Shaping an antibody Fv to the mixed surface of a DUF4286 protein

This site asks a binder to solve two chemical problems at once. Its strands and helices expose greasy side chains and backbone groups, which call for close packing and well-placed hydrogen bonds, while acidic and basic residues lie around them and are costly to bury without a partner. The target is a DUF4286 domain-containing protein from unclassified Bacteroidales, possibly one domain of it, and the binder is an antibody Fv. All the structures and binding effects described here are computed by a prediction model, and none is measured at the bench.

The target sequence is: MIIFNTTYHVDDEIHSDYLDYIRSTFIPQALESGFLYEARLARIVAQHNEPGTSYSLQFRVKNSDTLRLWLNTSGDSLNKELVARFGSKIAGFVTLLEEID

The starting Fv is: VH: DVQLQESGPSLVKPSQTLSLTCSVTGDSSNGFFPSWIRKFPGNRLEYMGYVLNSGRTYYNPSLKSRISITRDTSKNQYYLDLNSVTTEDTATYYCANRDLDYWGQGTLVTVSA VL: DIVLTQSPATLSVTPGNSVSLSCRASQSVFSFLHWYQQKSHESPRLLIKFADMLESGIPSRFSGSGSGTDFTLSINSVETEDFGMYFCQQQYGILVTFGGGTKLEIK

Folding the sequences together gives this model.
Amino acid sequence: MIIFNTTYHVDDEIHSDYLDYIRSTFIPQALESGFLYEARLARIVAQHNEPGTSYSLQFRVKNSDTLRLWLNTSGDSLNKELVARFGSKIAGFVTLLEEID
Amino acid sequence: DVQLQESGPSLVKPSQTLSLTCSVTGDSSNGFFPSWIRKFPGNRLEYMGYVLNSGRTYYNPSLKSRISITRDTSKNQYYLDLNSVTTEDTATYYCANRDLDYWGQGTLVTVSA
Amino acid sequence: DIVLTQSPATLSVTPGNSVSLSCRASQSVFSFLHWYQQKSHESPRLLIKFADMLESGIPSRFSGSGSGTDFTLSINSVETEDFGMYFCQQQYGILVTFGGGTKLEIK
Repeated sequence: MIIFNTTYHVDDEIHSDYLDYIRSTFIPQALESGFLYEARLARIVAQHNEPGTSYSLQFRVKNSDTLRLWLNTSGDSLNKELVARFGSKIAGFVTLLEEID
Repeated sequence: DVQLQESGPSLVKPSQTLSLTCSVTGDSSNGFFPSWIRKFPGNRLEYMGYVLNSGRTYYNPSLKSRISITRDTSKNQYYLDLNSVTTEDTATYYCANRDLDYWGQGTLVTVSA
Repeated sequence: DIVLTQSPATLSVTPGNSVSLSCRASQSVFSFLHWYQQKSHESPRLLIKFADMLESGIPSRFSGSGSGTDFTLSINSVETEDFGMYFCQQQYGILVTFGGGTKLEIK
């Protein structure tokens, strides 16, 4: 089991719109396939004197092969919709995590 | 449809600042910019960085001391400044959307005395 | 930095034959690897996303495989329009990097 983490830097002017979209549209649609589960959304607590706010959006997924299958079937188009909505006001990157007991 | 066009001088002298503009026409400014990429004469590609509307930037660490990427939101234009250029900065410069699946035509910049 | 090493640097092929191009990452990028084609005097064109997802409008003779550190772009029955440069690009973490490219040329 791995955690699919995306970090997005988000302009302050769209902060509320971003969170509303993530909660009401992105997360429900990402969970539809059953490949991803247990969504967690968090604000990254950082002191960078840079504009905007960073958020972590995480999903659990069985393994990287299952994540690839989600990307191919649903994830790419869902990410394109996110970019089309918020454009150059967000920037993100992916990391994969394993929980350590 | 979105049109991306790089513009600026094709010849820059060593030690000067290379300044390029990426102009966006057609579809609105949402979602399509602002990554800069360059291709060297030996066909090597280098990701340079981006700027958000807020002014937040990401720069390739190899360029961080010399690069500045800015935007004029009222003009849908993105600006690349690369300071203290050398002949090693001779390249074709592209702008592209953040996902790098749509690219401008590119502009060749030669750095020569 | 994640270094992408492409091999071979140059690949000569007779049209109609099939080829495979290699991309090796210095650390795992999982499936976050993409393939581009660039012909002379053209902008790069996205062929494959996420190791094996064929982009819309790309001929089915192109395919991708691999995960982790080892990736392959395959072209079944090369056509004359396929000659040019091929690059891999990784999108894992914040820094985007490209491979050094493979030149596909007529034999």

Numbering runs sequentially along each chain and follows no antibody scheme. Binder residues are labelled heavy-chain or light-chain, and each trial is compared with the template, meaning the best design so far.

In the starting model, heavy-chain CDR-H2 lies against target H9, D11 and the stretch from S88 to A91. Light-chain CDR-L3 follows the target strand from F93 to L96, while CDR-L1 and CDR-L2 cover the helical face bearing target L67, R68, L71, N72 and D76.

Trial 1 makes heavy-chain G55M, which is predicted to impair binding severely. The CDR-H2 glycine has no stable contact with the target, yet with methionine the complex cannot be placed with confidence. Lost contacts offer no explanation. Glycine can adopt backbone angles that other residues resist, so it may be needed to shape the loop that presents its neighbours.

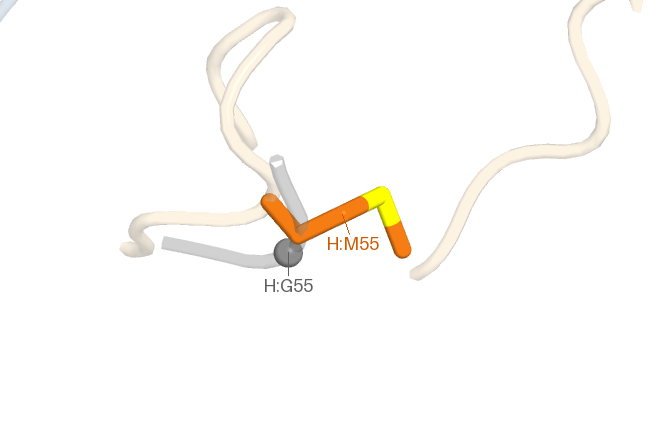
Heavy-chain G55M is overlaid on the template's pose, with the old residue gray and the new one orange; target residues, blue in these close-ups, are too distant to appear here. These views use one predicted model apiece and draw its polar contacts as dashes; the description keeps to bonds found in a majority of the models.

Trial 2 combines heavy-chain S29N/L52G/S54R/R98S, and the variant is expected to be a much weaker binder. No reliable pose emerges. In the template, heavy-chain L52 packs against target H9, I90 and A91, and heavy-chain S54 hydrogen-bonds to target D11 beside P51. Glycine removes the leucine's packing surface, and arginine may be too long for the serine's niche despite the nearby acid. Heavy-chain S29 and R98 make little or no contact at this stage, so CDR-H2 is the natural suspect, though no substitution is isolated.

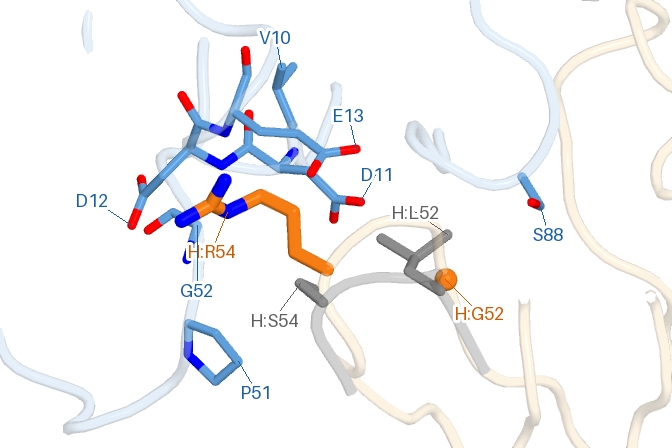
Heavy-chain L52G/S54R is overlaid on the template's pose near target D11, P51 and S88.

Trial 3 brings together heavy-chain R56Y and light-chain M53Q/I94E, and the modelled interaction gets stronger. Heavy-chain Y56 still packs on target H9 but gives up the arginine's hydrogen bond to it and the salt bridge to target E50. Light-chain Q53, in CDR-L2, only grazes target N72 and D76, where methionine packed, and light-chain E94, in CDR-L3, rests on target F93 as isoleucine did. The hydrogen bond from heavy-chain framework R71 to target S88 also goes. These contacts do not account for the gain, although a flat ring may suit the histidine better than a flexible arginine. All three substitutions enter the template.

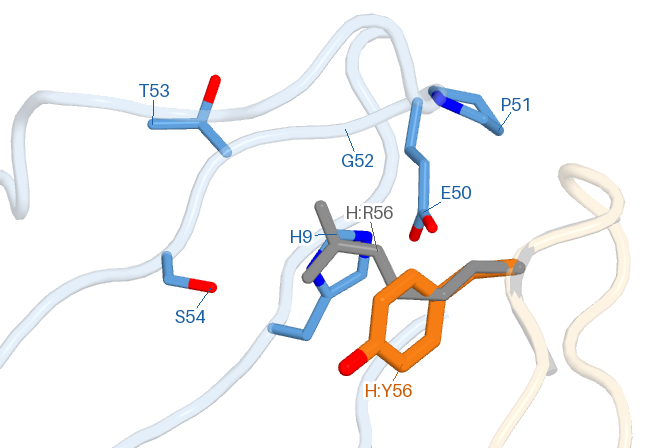
Heavy-chain R56Y is shown with target H9, E50 and P51.

Trial 4, heavy-chain Y50D, is expected to reduce affinity. The tyrosine in CDR-H2 packs on target A91, whereas aspartate makes no lasting contact. A short, charged side chain is probably a poor substitute for a ring covering a nonpolar methyl group, and the tyrosine stays.

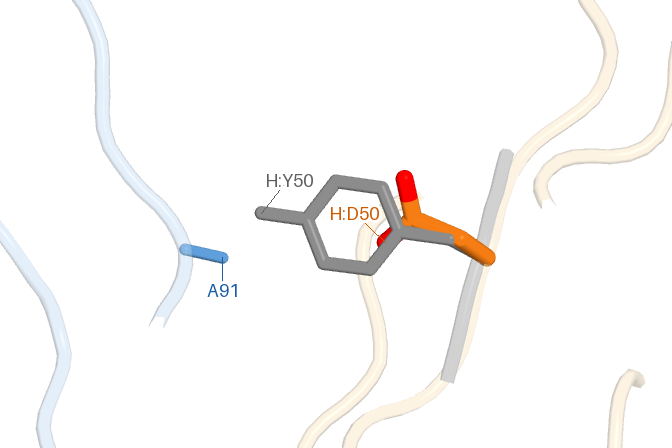
Heavy-chain Y50D is shown beside target A91.

With heavy-chain G31S/Y56I and light-chain Y92R in trial 5, predicted binding is far weaker, and the model finds no dependable pose. All three positions touch the target in the template. Heavy-chain G31 in CDR-H1 makes a backbone-to-backbone hydrogen bond with target S88, and heavy-chain Y56 lies on target H9. Light-chain Y92 packs on target T95 and L96 and hydrogen-bonds to the latter's backbone. Putting a charge on that largely nonpolar patch could be costly, but so could either heavy-chain substitution.

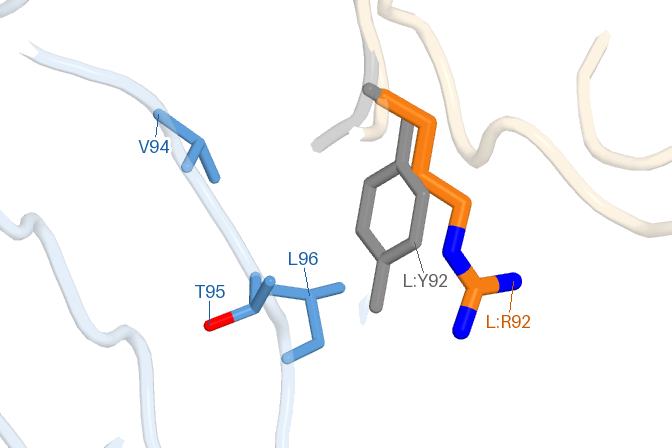
Light-chain Y92R is overlaid on the template's pose beside target V94, T95 and L96.

Trial 6 introduces light-chain F30A/F32I/G93T, which is predicted to impair binding. The Fv settles into a different pose. The two CDR-L1 phenylalanines had covered a hydrophobic patch, light-chain F30 on target L96 and light-chain F32 on target L67, L71 and V94. Now the alanine has no steady partner and the isoleucine meets target N72 instead. Light-chain T93 also lacks the glycine's backbone hydrogen bond to target V94. Losing both the aromatic cover and the link to the strand plausibly lets the light chain slip.

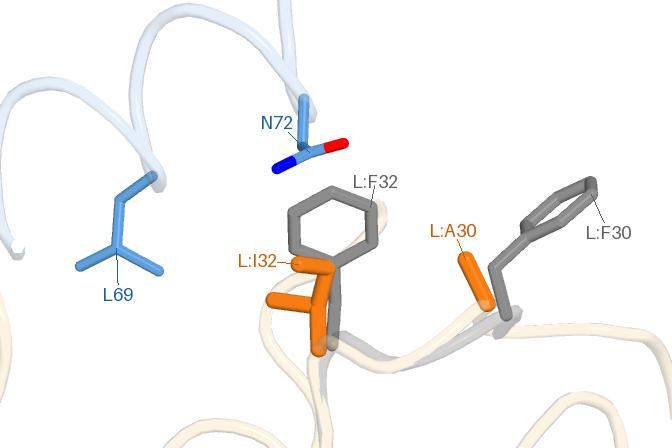
Light-chain F30A/F32I is shown near target L69 and N72, with the template binder overlaid on the new pose.

In trial 7, heavy-chain F33Y leaves predicted binding about the same. This CDR-H1 ring packs on target S88 in either form, and tyrosine also reaches target A91. The hydroxyl gains no hydrogen bond to the target, which may be why it brings no advantage. The template keeps phenylalanine.

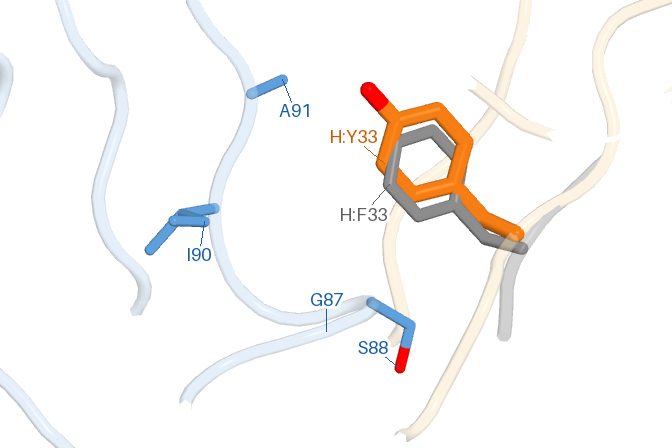
Heavy-chain F33Y is shown with target G87, S88, I90 and A91.

Trial 8, heavy-chain N53D, is expected to enhance affinity. Aspartate keeps both of the asparagine's hydrogen bonds to target S88, one of them between backbones. It adds packing on target S88 and K89 and a salt bridge to that lysine, while heavy-chain G31 gains a further hydrogen bond to target S88. As a single substitution this is readily interpreted: a side chain of nearly the same shape seems to preserve the CDR-H2 fit while supplying a complementary charge. It is carried into the template.

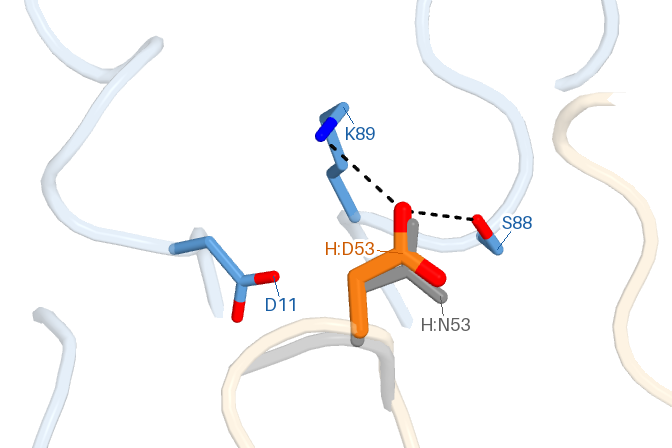
Heavy-chain N53D is shown with target D11, S88 and K89.

Trial 9 joins heavy-chain N30S to light-chain F30Y/Y92L, with essentially no change in expected affinity. Heavy-chain position 30 has no steady contact either way. Light-chain Y30 extends from target L96 to I2 and E98, hydrogen-bonding to the glutamate. Light-chain L92 adds target V94 to its packing on T95 and L96 but loses the tyrosine's hydrogen bond. Elsewhere, heavy-chain S54 loses its backbone hydrogen bond to target D11, and light-chain K49 stops packing on target D76. Gains and losses may cancel, and the template is unchanged.

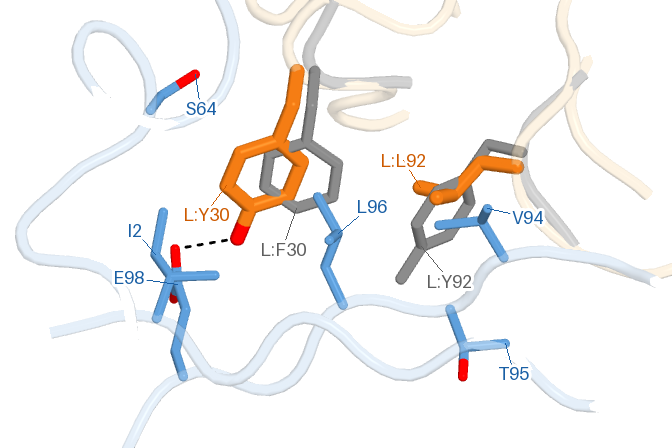
Light-chain F30Y/Y92L is shown with target I2, V94, T95, L96 and E98.

Trial 10 makes heavy-chain S54D/Y56N and light-chain D52N/Y92R, and the modelled interaction gets much weaker. There is no trustworthy pose, so the template must guide the reasoning. Heavy-chain D54 would put an acid beside target D11, where serine hydrogen-bonds, and heavy-chain N56 removes the ring from target H9. Light-chain N52 gives up the charge that pairs with target R68. Light-chain Y92R appears in a second sharply weakened prediction, but again in company, so its own cost is unknown.

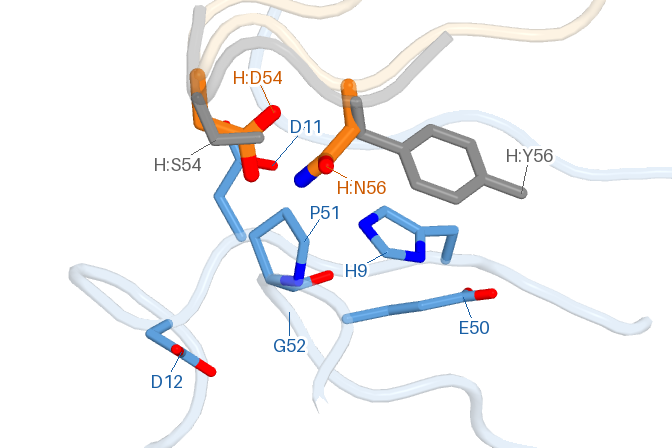
Heavy-chain S54D/Y56N is overlaid on the template's pose near target H9, D11, E50 and P51.

Trial 11 tests light-chain F30Y alone, and predicted binding holds level. Tyrosine packs on target L96 just as phenylalanine does, without the reach to target I2 and E98 seen in trial 9. That reach therefore seems to depend on another substitution, most plausibly the leucine at light-chain 92. The template stays as it is.

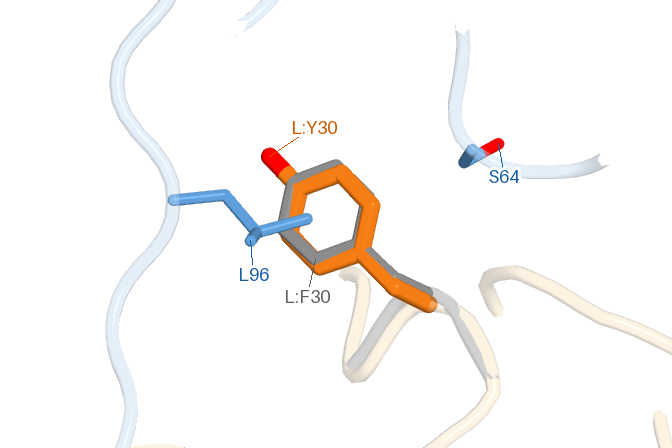
Light-chain F30Y is shown with target S64 and L96.

Trial 12 combines heavy-chain F33I/R98Y with light-chain F30Y/Y92F and is expected to reduce affinity sharply. In the template, heavy-chain R98 of CDR-H3 packs on target V83 and hydrogen-bonds to the backbone of target G87 and I90. Tyrosine instead packs on target A91 and bonds to the G92 backbone. Heavy-chain I33 still touches target S88, but heavy-chain G31 loses both its bonds to that serine, and heavy-chain L52 leaves target A91. Light-chain Y30 stays on target L96, and light-chain F92 covers target V94 to L96 without the former hydrogen bond. Since most of the losses cluster between target V83 and A91, the heavy-chain pair is the likelier cause.

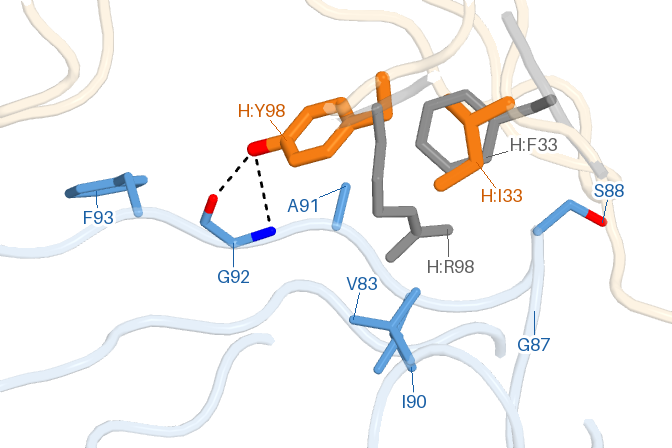
Heavy-chain F33I/R98Y is shown with target V83, G87, S88, I90, A91 and G92.

Trial 13, heavy-chain N30S alone, makes no appreciable difference to the modelled interaction. The serine just brushes target A84, where asparagine had no steady contact. Heavy-chain G31 loses one bond to target S88, heavy-chain L52 leaves target H9, and light-chain K49 loses its packing on target D76, all without evident net cost. This CDR-H1 position looks peripheral, and the substitution is not kept.

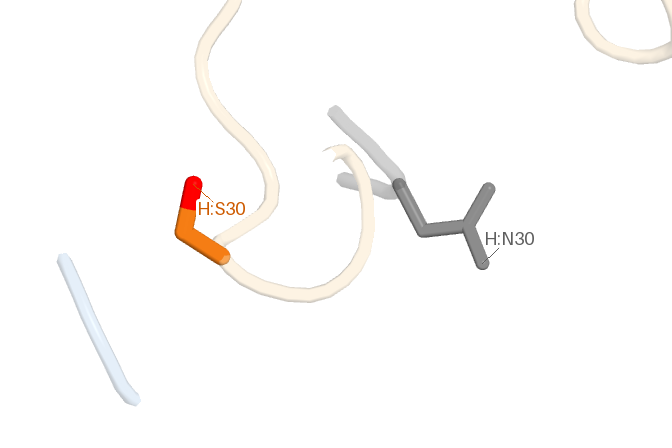
Heavy-chain N30S is shown with the template binder overlaid on the new pose and no target residue near enough to draw.

Trial 14, heavy-chain Y56L/D99S with light-chain E94Y, gives what is expected to be a far weaker binder. Its pose is unresolved. The substitutions remove the heavy-chain Y56 ring from target H9 and the CDR-H3 salt bridge from heavy-chain D99 to target K80, and put a bulkier residue where light-chain E94 meets target F93. Every variant replacing heavy-chain Y56 has fared badly, but each carries other substitutions, so the case for the ring is circumstantial.

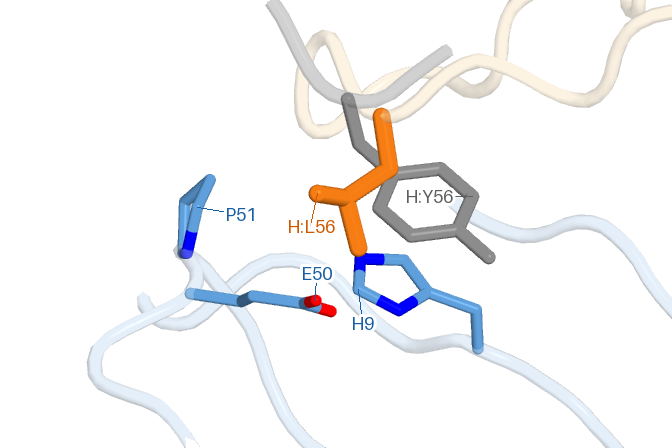
Heavy-chain Y56L is overlaid on the template's pose near target H9, E50 and P51.

Trial 15 pairs heavy-chain R98K with light-chain F30Y/Q91S/Y92L and is predicted to improve binding. Heavy-chain K98 trades the arginine's contacts for a hydrogen bond to the target G92 backbone. Light-chain L92 packs on target V94, T95 and L96, and light-chain Y30 again reaches target I2 and E98, perhaps because leucine leaves it more room than an aromatic neighbour does. Light-chain position 91 has no steady contact before or after. Heavy-chain Y56 gains packing on target E50, while heavy-chain G31, L52 and S54 each lose a contact. Because light-chain F30Y/Y92L brought no gain in trial 9, heavy-chain R98K or light-chain Q91S may make the difference, but neither is tested alone. All four are kept.

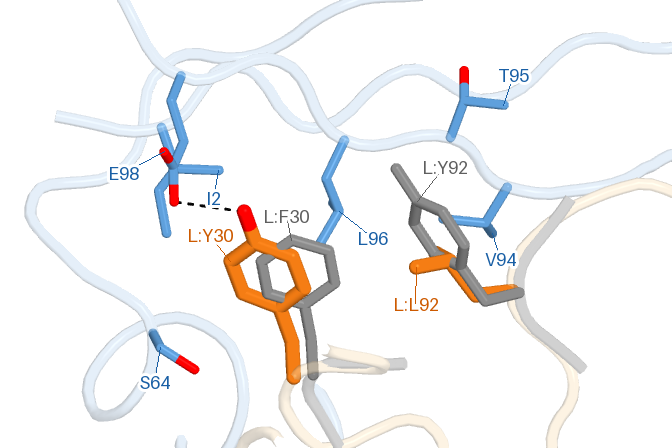
Light-chain F30Y/Y92L is shown against target I2, S64, V94, T95, L96 and E98.

This is the best design of the run, carrying heavy-chain N53D/R56Y/R98K and light-chain F30Y/M53Q/Q91S/Y92L/I94E. Its interface is modelled with confidence, and its predicted binding is much stronger than that of the starting Fv.

Its sequence is: VH: DVQLQESGPSLVKPSQTLSLTCSVTGDSSNGFFPSWIRKFPGNRLEYMGYVLDSGYTYYNPSLKSRISITRDTSKNQYYLDLNSVTTEDTATYYCANKDLDYWGQGTLVTVSA VL: DIVLTQSPATLSVTPGNSVSLSCRASQSVYSFLHWYQQKSHESPRLLIKFADQLESGIPSRFSGSGSGTDFTLSINSVETEDFGMYFCQQSLGELVTFGGGTKLEIK

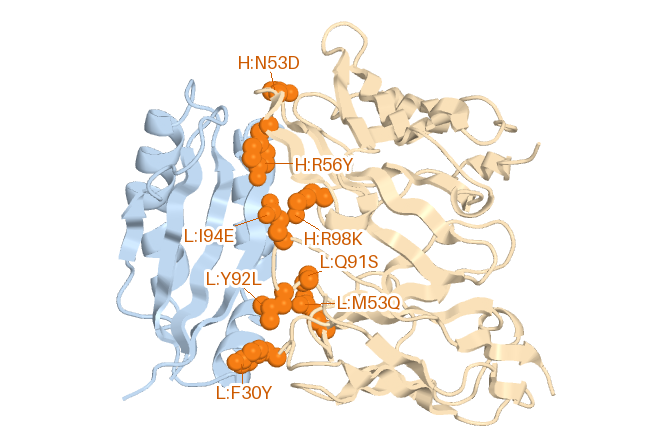
The whole final complex is shown with the target pale blue, the binder pale orange and the side chains that differ from the start as orange spheres.

The predictions favor a heavy chain fitted closely to target S88 through G92. The clearest preferences, each from a single substitution, are aspartate at heavy-chain 53 for target K89, tyrosine at 50 over target A91, and glycine at 55. With less direct support, they favor heavy-chain G31 and phenylalanine or tyrosine at 33 against target S88, L52 on target I90 and A91, a small neutral residue at 54 beside target D11, and tyrosine at 56 on target H9. The best design also uses heavy-chain K98 to reach the target backbone and the acids D99 and D101 to pair with target K80.

On the light chain, the predictions favor aromatic rings at 30 and 32 and leucine or tyrosine at 92 over the hydrophobic patch around target V94 and L96, with G93 bonding to the strand. Light-chain F50 covers target L71, while light-chain D52 and K49 complement target R68 and D76. They argue against stripping away that nonpolar cover or replacing the CDR-H2 glycine with a bulky residue and, more tentatively, against arginine at light-chain 92, an acid or arginine at heavy-chain 54, and disturbing the contacts around target S88.